A nanobody against ribosomal protein uL29

How does a binder grip a helical surface on which charged and greasy side chains lie close together? It has to cover the nonpolar patches without leaving the neighboring acids and amides short of partners. That was the problem posed by large ribosomal subunit protein uL29 from a Planctomycetota bacterium. Every structure and outcome here was computed, and none rests on a binding measurement.

The target sequence: MKIDEIDSKTDSELAYDLGQMRKELFDLRFSAVAGSSSNTAQIKVIRRSIARVHTVLHERRSGIHGKAPKQ

The starting nanobody, numbered sequentially along its chain rather than by an antibody scheme: QVQLQESGGGLVQAGGSLRLSCAASGHTSSISRMGWFRQAPGKEREFVGAIVLLYDLTSYADSVKDRFTISRDNAKNTVYLEMNNLKPEDTAVYYCAAILGFGKFNFEEKDFDYWGQGTQVTVSS

This is the structural model for those sequences.
Amino acid sequence: MKIDEIDSKTDSELAYDLGQMRKELFDLRFSAVAGSSSNTAQIKVIRRSIARVHTVLHERRSGIHGKAPKQ
Amino acid sequence: QVQLQESGGGLVQAGGSLRLSCAASGHTSSISRMGWFRQAPGKEREFVGAIVLLYDLTSYADSVKDRFTISRDNAKNTVYLEMNNLKPEDTAVYYCAAILGFGKFNFEEKDFDYWGQGTQVTVSS
């Protein structure tokens, strides 16, 4: 997920997206019985997106970098 | 609820390029994945490629890998299929399809909730 897409979303929308990302990451890990390099790349992209969303939500909650909660 | 409209099909010479568009309208905020399928005369509809919108992750059928590219316009509910080095065996009706909500990373035809009307692509030898 790109940072400009994250910035445009409300806290509730991002919380929903986090739930979806975590479920998809779990499914991908359990379906990776064959362990292909494409699954590894997909896992990395999802983890990065989760981390970015967490960072933005933390910044909004804490008032860091001029951020604030977004409704 | 969701409507999908393909455009950009036509006649092209072997080795040529073509770009298909799929515009989504309606309740598009719930769309999680968009994909392309194709059906040649007398054959079953087959997967071409898809994009997981949340991550911009693409996946392709082996027969089109390295020749076809899926992209999207972030400001809109539009997905593109850029087809390069076209071959006569790429001749088919191309369908856009969408999955709403949470999904797996497999792209089975039965999992797609909404379908477009199709656009004809003809590759002459």

Each candidate was built on the incumbent, the best design up to that point, and compared with it.

1. We began with G101H in CDR3, where the glycine had no steady contact with the target. The ranking stayed about level, and the incumbent remained. Histidine found no lasting partner either, suggesting that this position lay outside the interface.

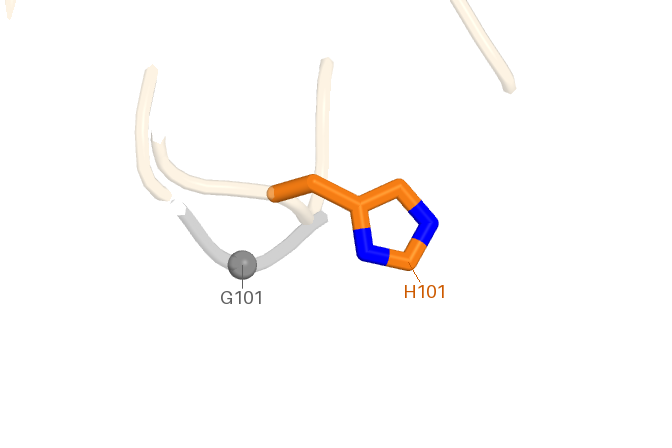
G101H, with no target residue near enough to draw; close-ups show the old side chain in gray, the new in orange and target residues in blue. These views use one predicted model apiece and draw its polar contacts as dashes; a bond that most other predictions lack is treated as absent in the text.

2. D56L replaced a CDR2 aspartate that sat near the like charge of the target's Glu5. This candidate ranked worse and was dropped. It could not be placed on the target with confidence. Removing a repulsion sounds helpful, and the contacts did not explain the loss; perhaps the loop needed aspartate for its shape.

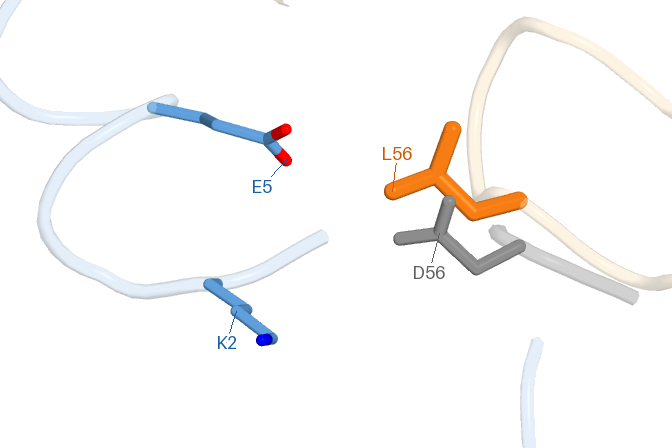
D56L with target Lys2 and Glu5.

3. K104Y changed a CDR3 lysine that had no persistent target contact. It ranked neither better nor worse, so lysine stayed. The tyrosine only grazed the target's Asp27, probably burying too little surface to matter.

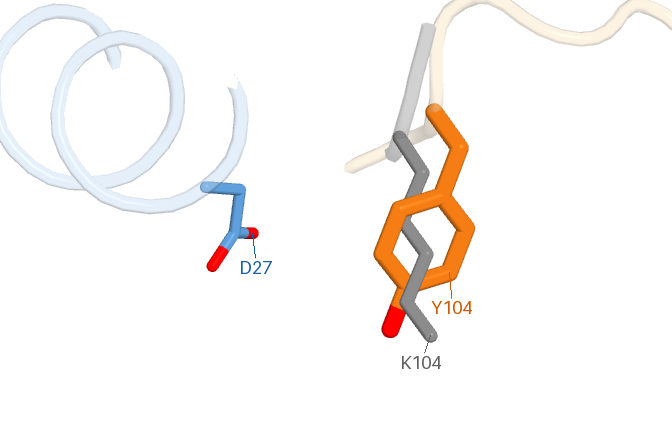
K104Y with target Asp27.

4. F105L exchanged a CDR3 ring that rested against the target's Glu24, Leu28 and Ile46. The result ranked worse and was set aside. No reliable binding geometry emerged. Leucine is also hydrophobic, so the site may have needed the reach and flat face of phenylalanine.

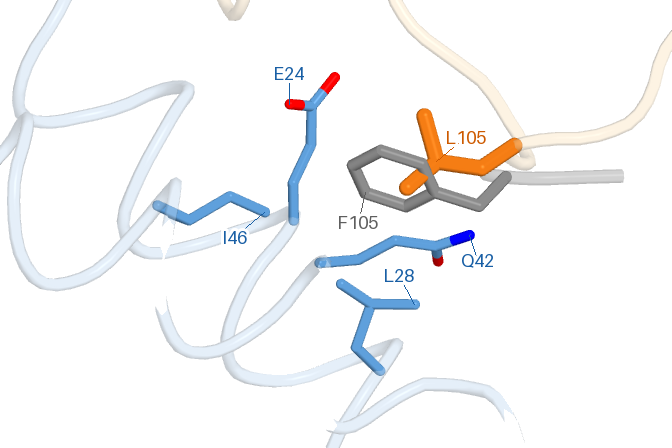
F105L with target Glu24, Leu28, Gln42 and Ile46.

5. Next came L57Y and F102Y together. In CDR2, Leu57 lay against the target's Gln42 and Val45; in CDR3, Phe102 covered its Gln20, Lys23 and Glu24. The pair ranked far better and became the incumbent. Tyr57 extended the old contact to Ala41, while Tyr102 kept only Glu24.

The rest of the binder shifted too. Tyr55 now packed and hydrogen-bonded with target Gln42 but left Ser49. Leu54 gained Gln20 and lost its backbone hydrogen bond to Met1, and Phe105 left Ile46. A better seating of CDR2 was a plausible explanation, although neither substitution was tested alone.

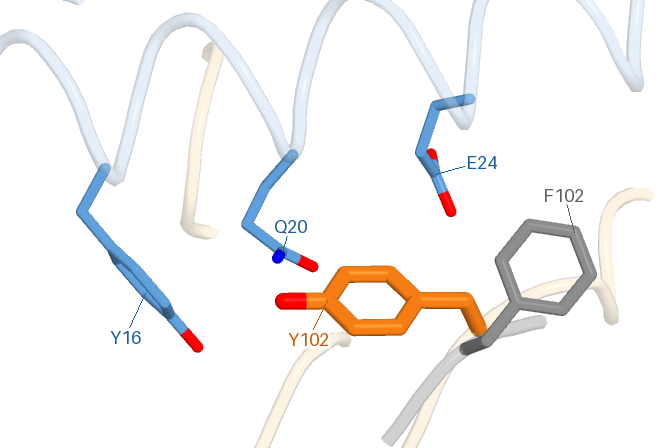
F102Y with target Tyr16, Gln20 and Glu24, the old binder laid onto the new pose.

6. Y55L replaced a CDR2 tyrosine that nestled among the target's Met21, Glu24, Gln42 and Ile46, hydrogen-bonding to Glu24 and Gln42. It ranked far worse, and Tyr55 stayed. The model no longer settled on a trustworthy complex. Tyrosine offers a ring to nonpolar neighbors and a hydroxyl to polar ones, and leucine presumably could not serve both.

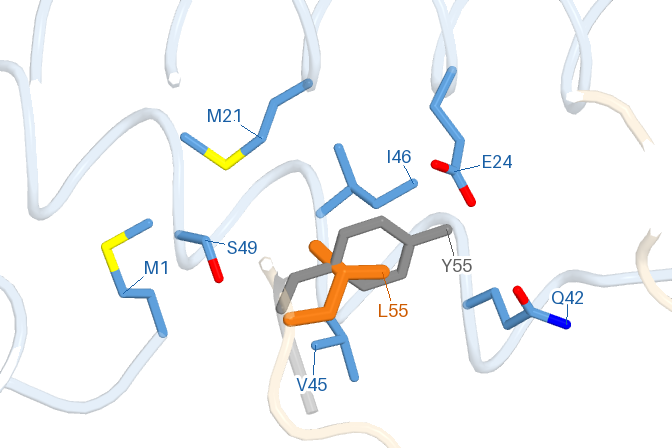
Y55L amid target Met21, Glu24, Gln42, Val45 and Ile46.

7. Next door, L54I altered a leucine in contact with the target's Asp17, Gln20 and Met21. The isomer ranked worse and was not kept. Isoleucine retained Asp17 and Met21 but lost Gln20, and the binder's Tyr102 came away from Glu24. Branching closer to the backbone probably suited this surface less well.

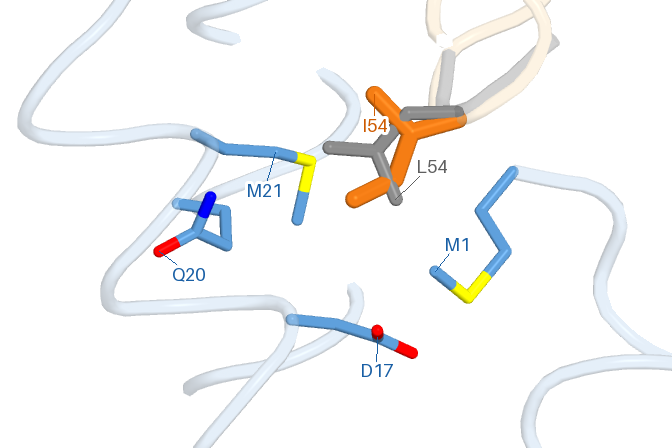
L54I with target Met1, Asp17, Gln20 and Met21.

8. Y55L was then combined with Y102M, changing both the tyrosine among target Met21, Glu24, Gln42 and Ile46 and the one leaning on Glu24. The combination ranked far below the incumbent and was discarded. Its placement was uncertain. Y55L had done similar damage alone, so we learned little about methionine.

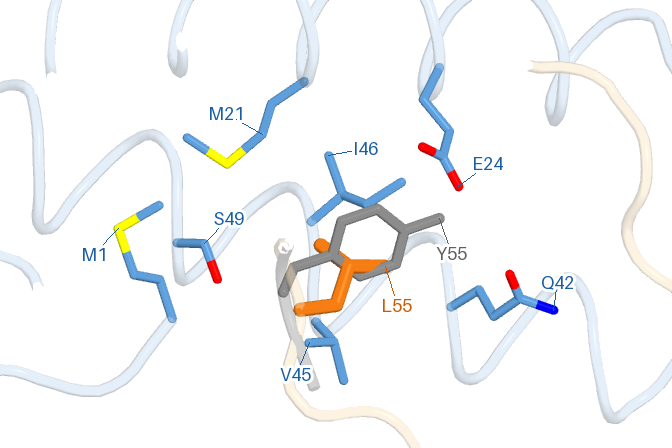
Y55L, from the paired substitution, amid target Met21, Glu24, Gln42 and Ile46.

9. Y102G removed the side chain that leaned on the target's Glu24. This one ranked better and took over as incumbent. Glycine itself hardly met Glu24, but the backbone of the binder's Gly103 now hydrogen-bonded to it. Losing the ring, or gaining flexibility, may have let the loop present its main chain to the acid.

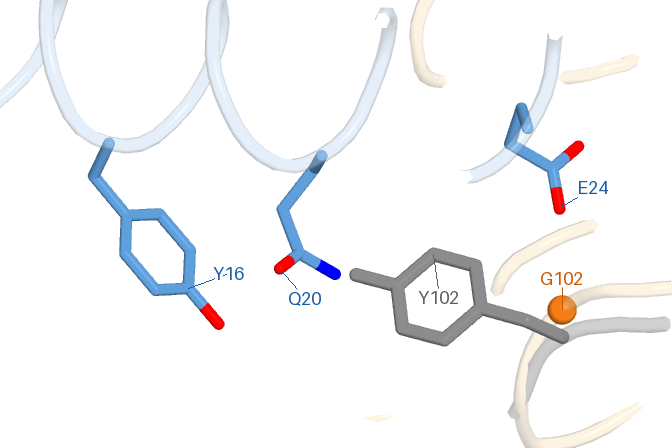
Y102G with target Tyr16, Gln20 and Glu24.

10. G102S put a small polar side chain where glycine had skimmed the target's Glu24. It ranked worse, so glycine remained. Serine brushed Glu24 and Asp27, and the Gly103 hydrogen bond disappeared. The binder's Tyr55 also lost Met21 while gaining a backbone bond to Met1. Smallness was apparently not enough; the loop may have needed a conformation that comes easily only to glycine.

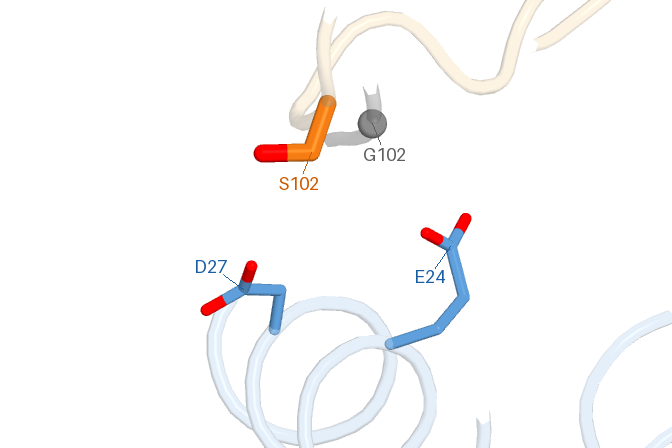
G102S with target Glu24 and Asp27.

11. Y57S and F105S shortened Tyr57, which lay on the target's Ala41, Gln42 and Val45, and Phe105, by now on its Glu24, Asp27 and Leu28. The ranking was far worse, and neither was adopted. No dependable pose was found. Lost packing surface was the likely cause, though the blame could not be divided.

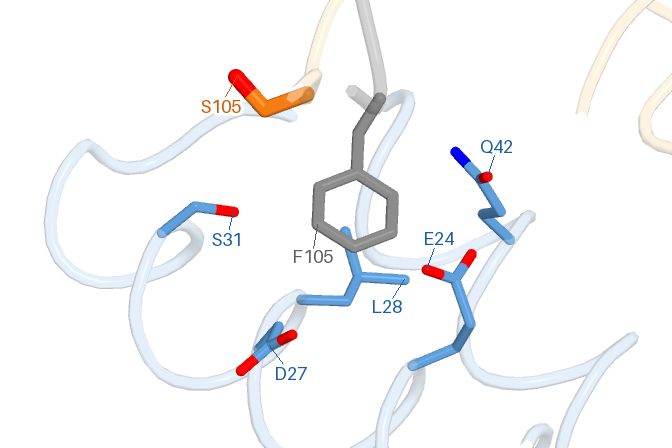
F105S with target Glu24, Asp27, Leu28, Ser31 and Gln42, the variant laid onto the earlier pose.

12. R33Q came with V52I. Arg33 in CDR1 formed a salt bridge with the target's Glu24, and Val52 in CDR2 lightly touched Glu24 and Gln42. Ranking far worse, this candidate left the incumbent in place. Gln33 had no steady partner, Ile52 only grazed Gln42, and the binder's Tyr55 stopped packing against Gln42. Losing the countercharge to Glu24 was a natural suspect, but the bulkier isoleucine could also have contributed.

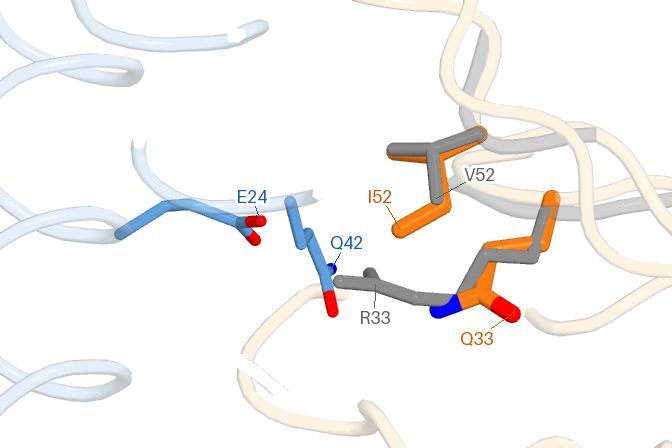
R33Q and V52I with target Glu24 and Gln42.

13. Y57N and F105N put amides in place of the rings over the target's Val45 and Leu28 patches. These ranked far worse and were rejected. As with serine, the complex could not be modelled convincingly. Asparagine's hydrogen-bonding capacity was probably a poor exchange for aromatic surface at one or both positions.

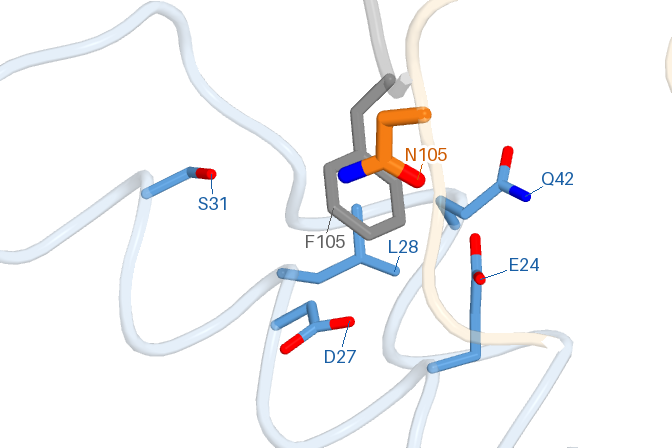
F105N with target Glu24, Asp27, Leu28, Ser31 and Gln42.

14. Y55W enlarged the ring that sat among the target's Met21, Glu24, Gln42 and Ile46. It ranked far worse, and tyrosine was retained. Tryptophan kept that packing and the Gln42 hydrogen bond, and even added Val45, but lost the hydrogen bond to Glu24. The binder's Leu54 traded Gln20 for Met1, and framework Lys76 lost its salt bridge to Glu5. Taken with leucine, this suggested that tyrosine's shape and hydroxyl mattered more than hydrophobic bulk.

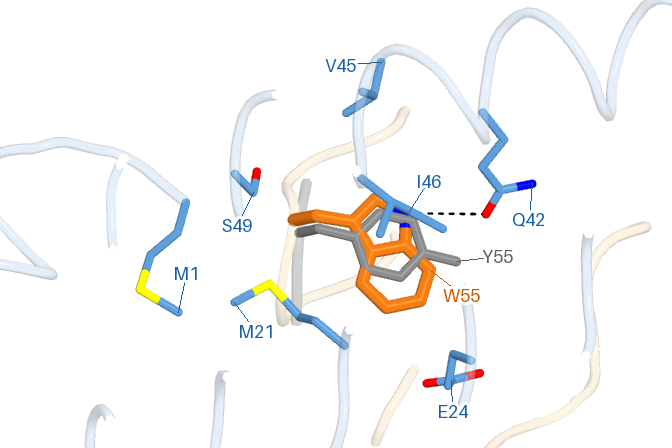
Y55W amid target Met21, Glu24, Gln42, Val45 and Ile46.

15. Y55W, at the same Glu24-bonded tyrosine, was joined by S32I, at a CDR1 serine with no steady target contact. Together they ranked far worse and went no further. Ile32 merely skimmed the target's Gln20 and Glu24. Trp55 hydrogen-bonded to neither Glu24 nor Gln42, and the Lys76 salt bridge was again absent. Tryptophan alone could have accounted for the decline.

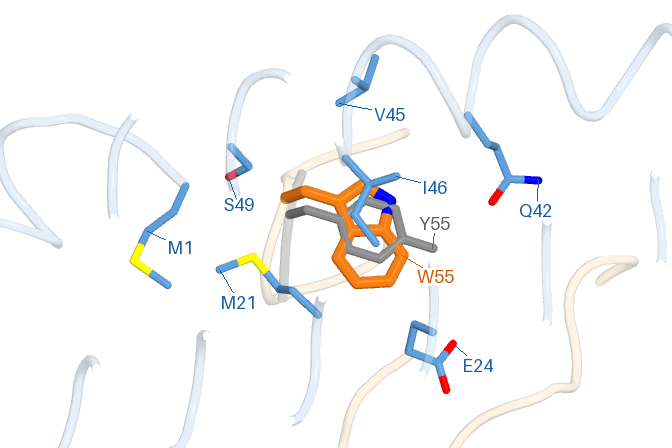
Y55W, from the paired substitution, amid target Met21, Glu24, Gln42, Val45 and Ile46.

16. S32I was paired with I99R in CDR3; neither original residue had a lasting target contact. The incumbent held, as this candidate ranked far worse. Ile32 only brushed the target's Gln20, and Arg99 found no partner. Yet the binder's Gly103 lost its bond to Glu24, and Phe105 lost Asp27 and Leu28. One or both substitutions may have disturbed CDR3 indirectly.

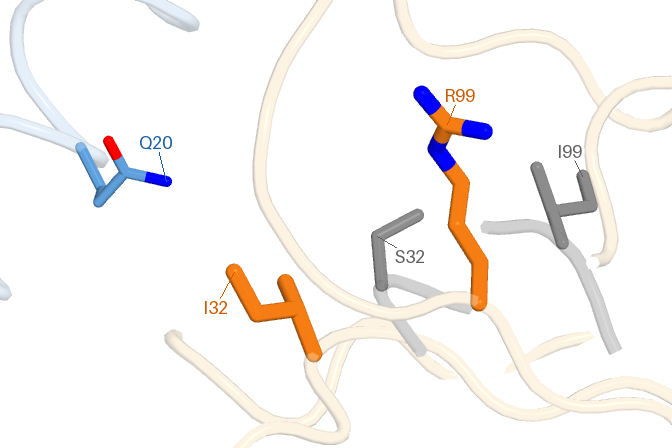
S32I and I99R with target Gln20.

The best design was candidate 9, which carried L57Y and F102G relative to the start. It ranked far better than the starting nanobody, with a confidently predicted interface.

Its sequence: QVQLQESGGGLVQAGGSLRLSCAASGHTSSISRMGWFRQAPGKEREFVGAIVLLYDYTSYADSVKDRFTISRDNAKNTVYLEMNNLKPEDTAVYYCAAILGGGKFNFEEKDFDYWGQGTQVTVSS

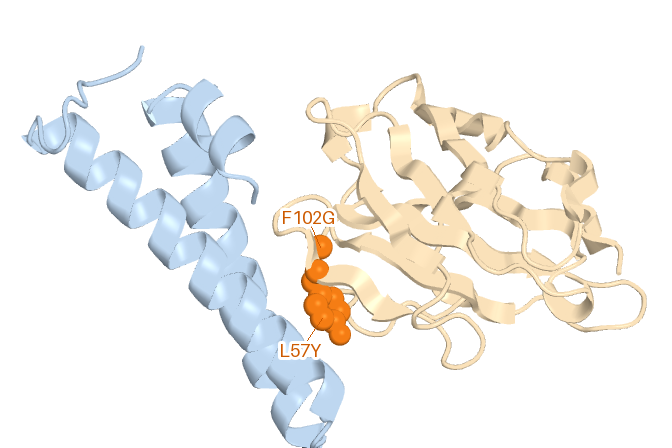
The final complex, target pale blue and binder pale orange, with side chains that differ from the start as orange spheres.

What did this target want? The predictions favored a binder organized around the target's Glu24, meeting it with the charge of Arg33, a hydrogen bond from Tyr55 and the backbone of Gly103, with glycine at 102. Around that center they favored nonpolar cover of the right shape: Leu54 on Asp17, Gln20 and Met21, Tyr55 between Met21 and Ile46, Tyr57 on Ala41, Gln42 and Val45, and Phe105 on Leu28. At the edge, the binder's Arg72 and Lys76 paired with Glu5, though neither was varied.

The predictions argued against leucine or tryptophan at 55, isoleucine at 54, leucine at 56 or 105, serine at 102, and small polar residues at 57 and 105 together. They also urged caution in changing Arg33 with Val52, or Ser32 with Ile99, even though that last pair made no steady contact with the target.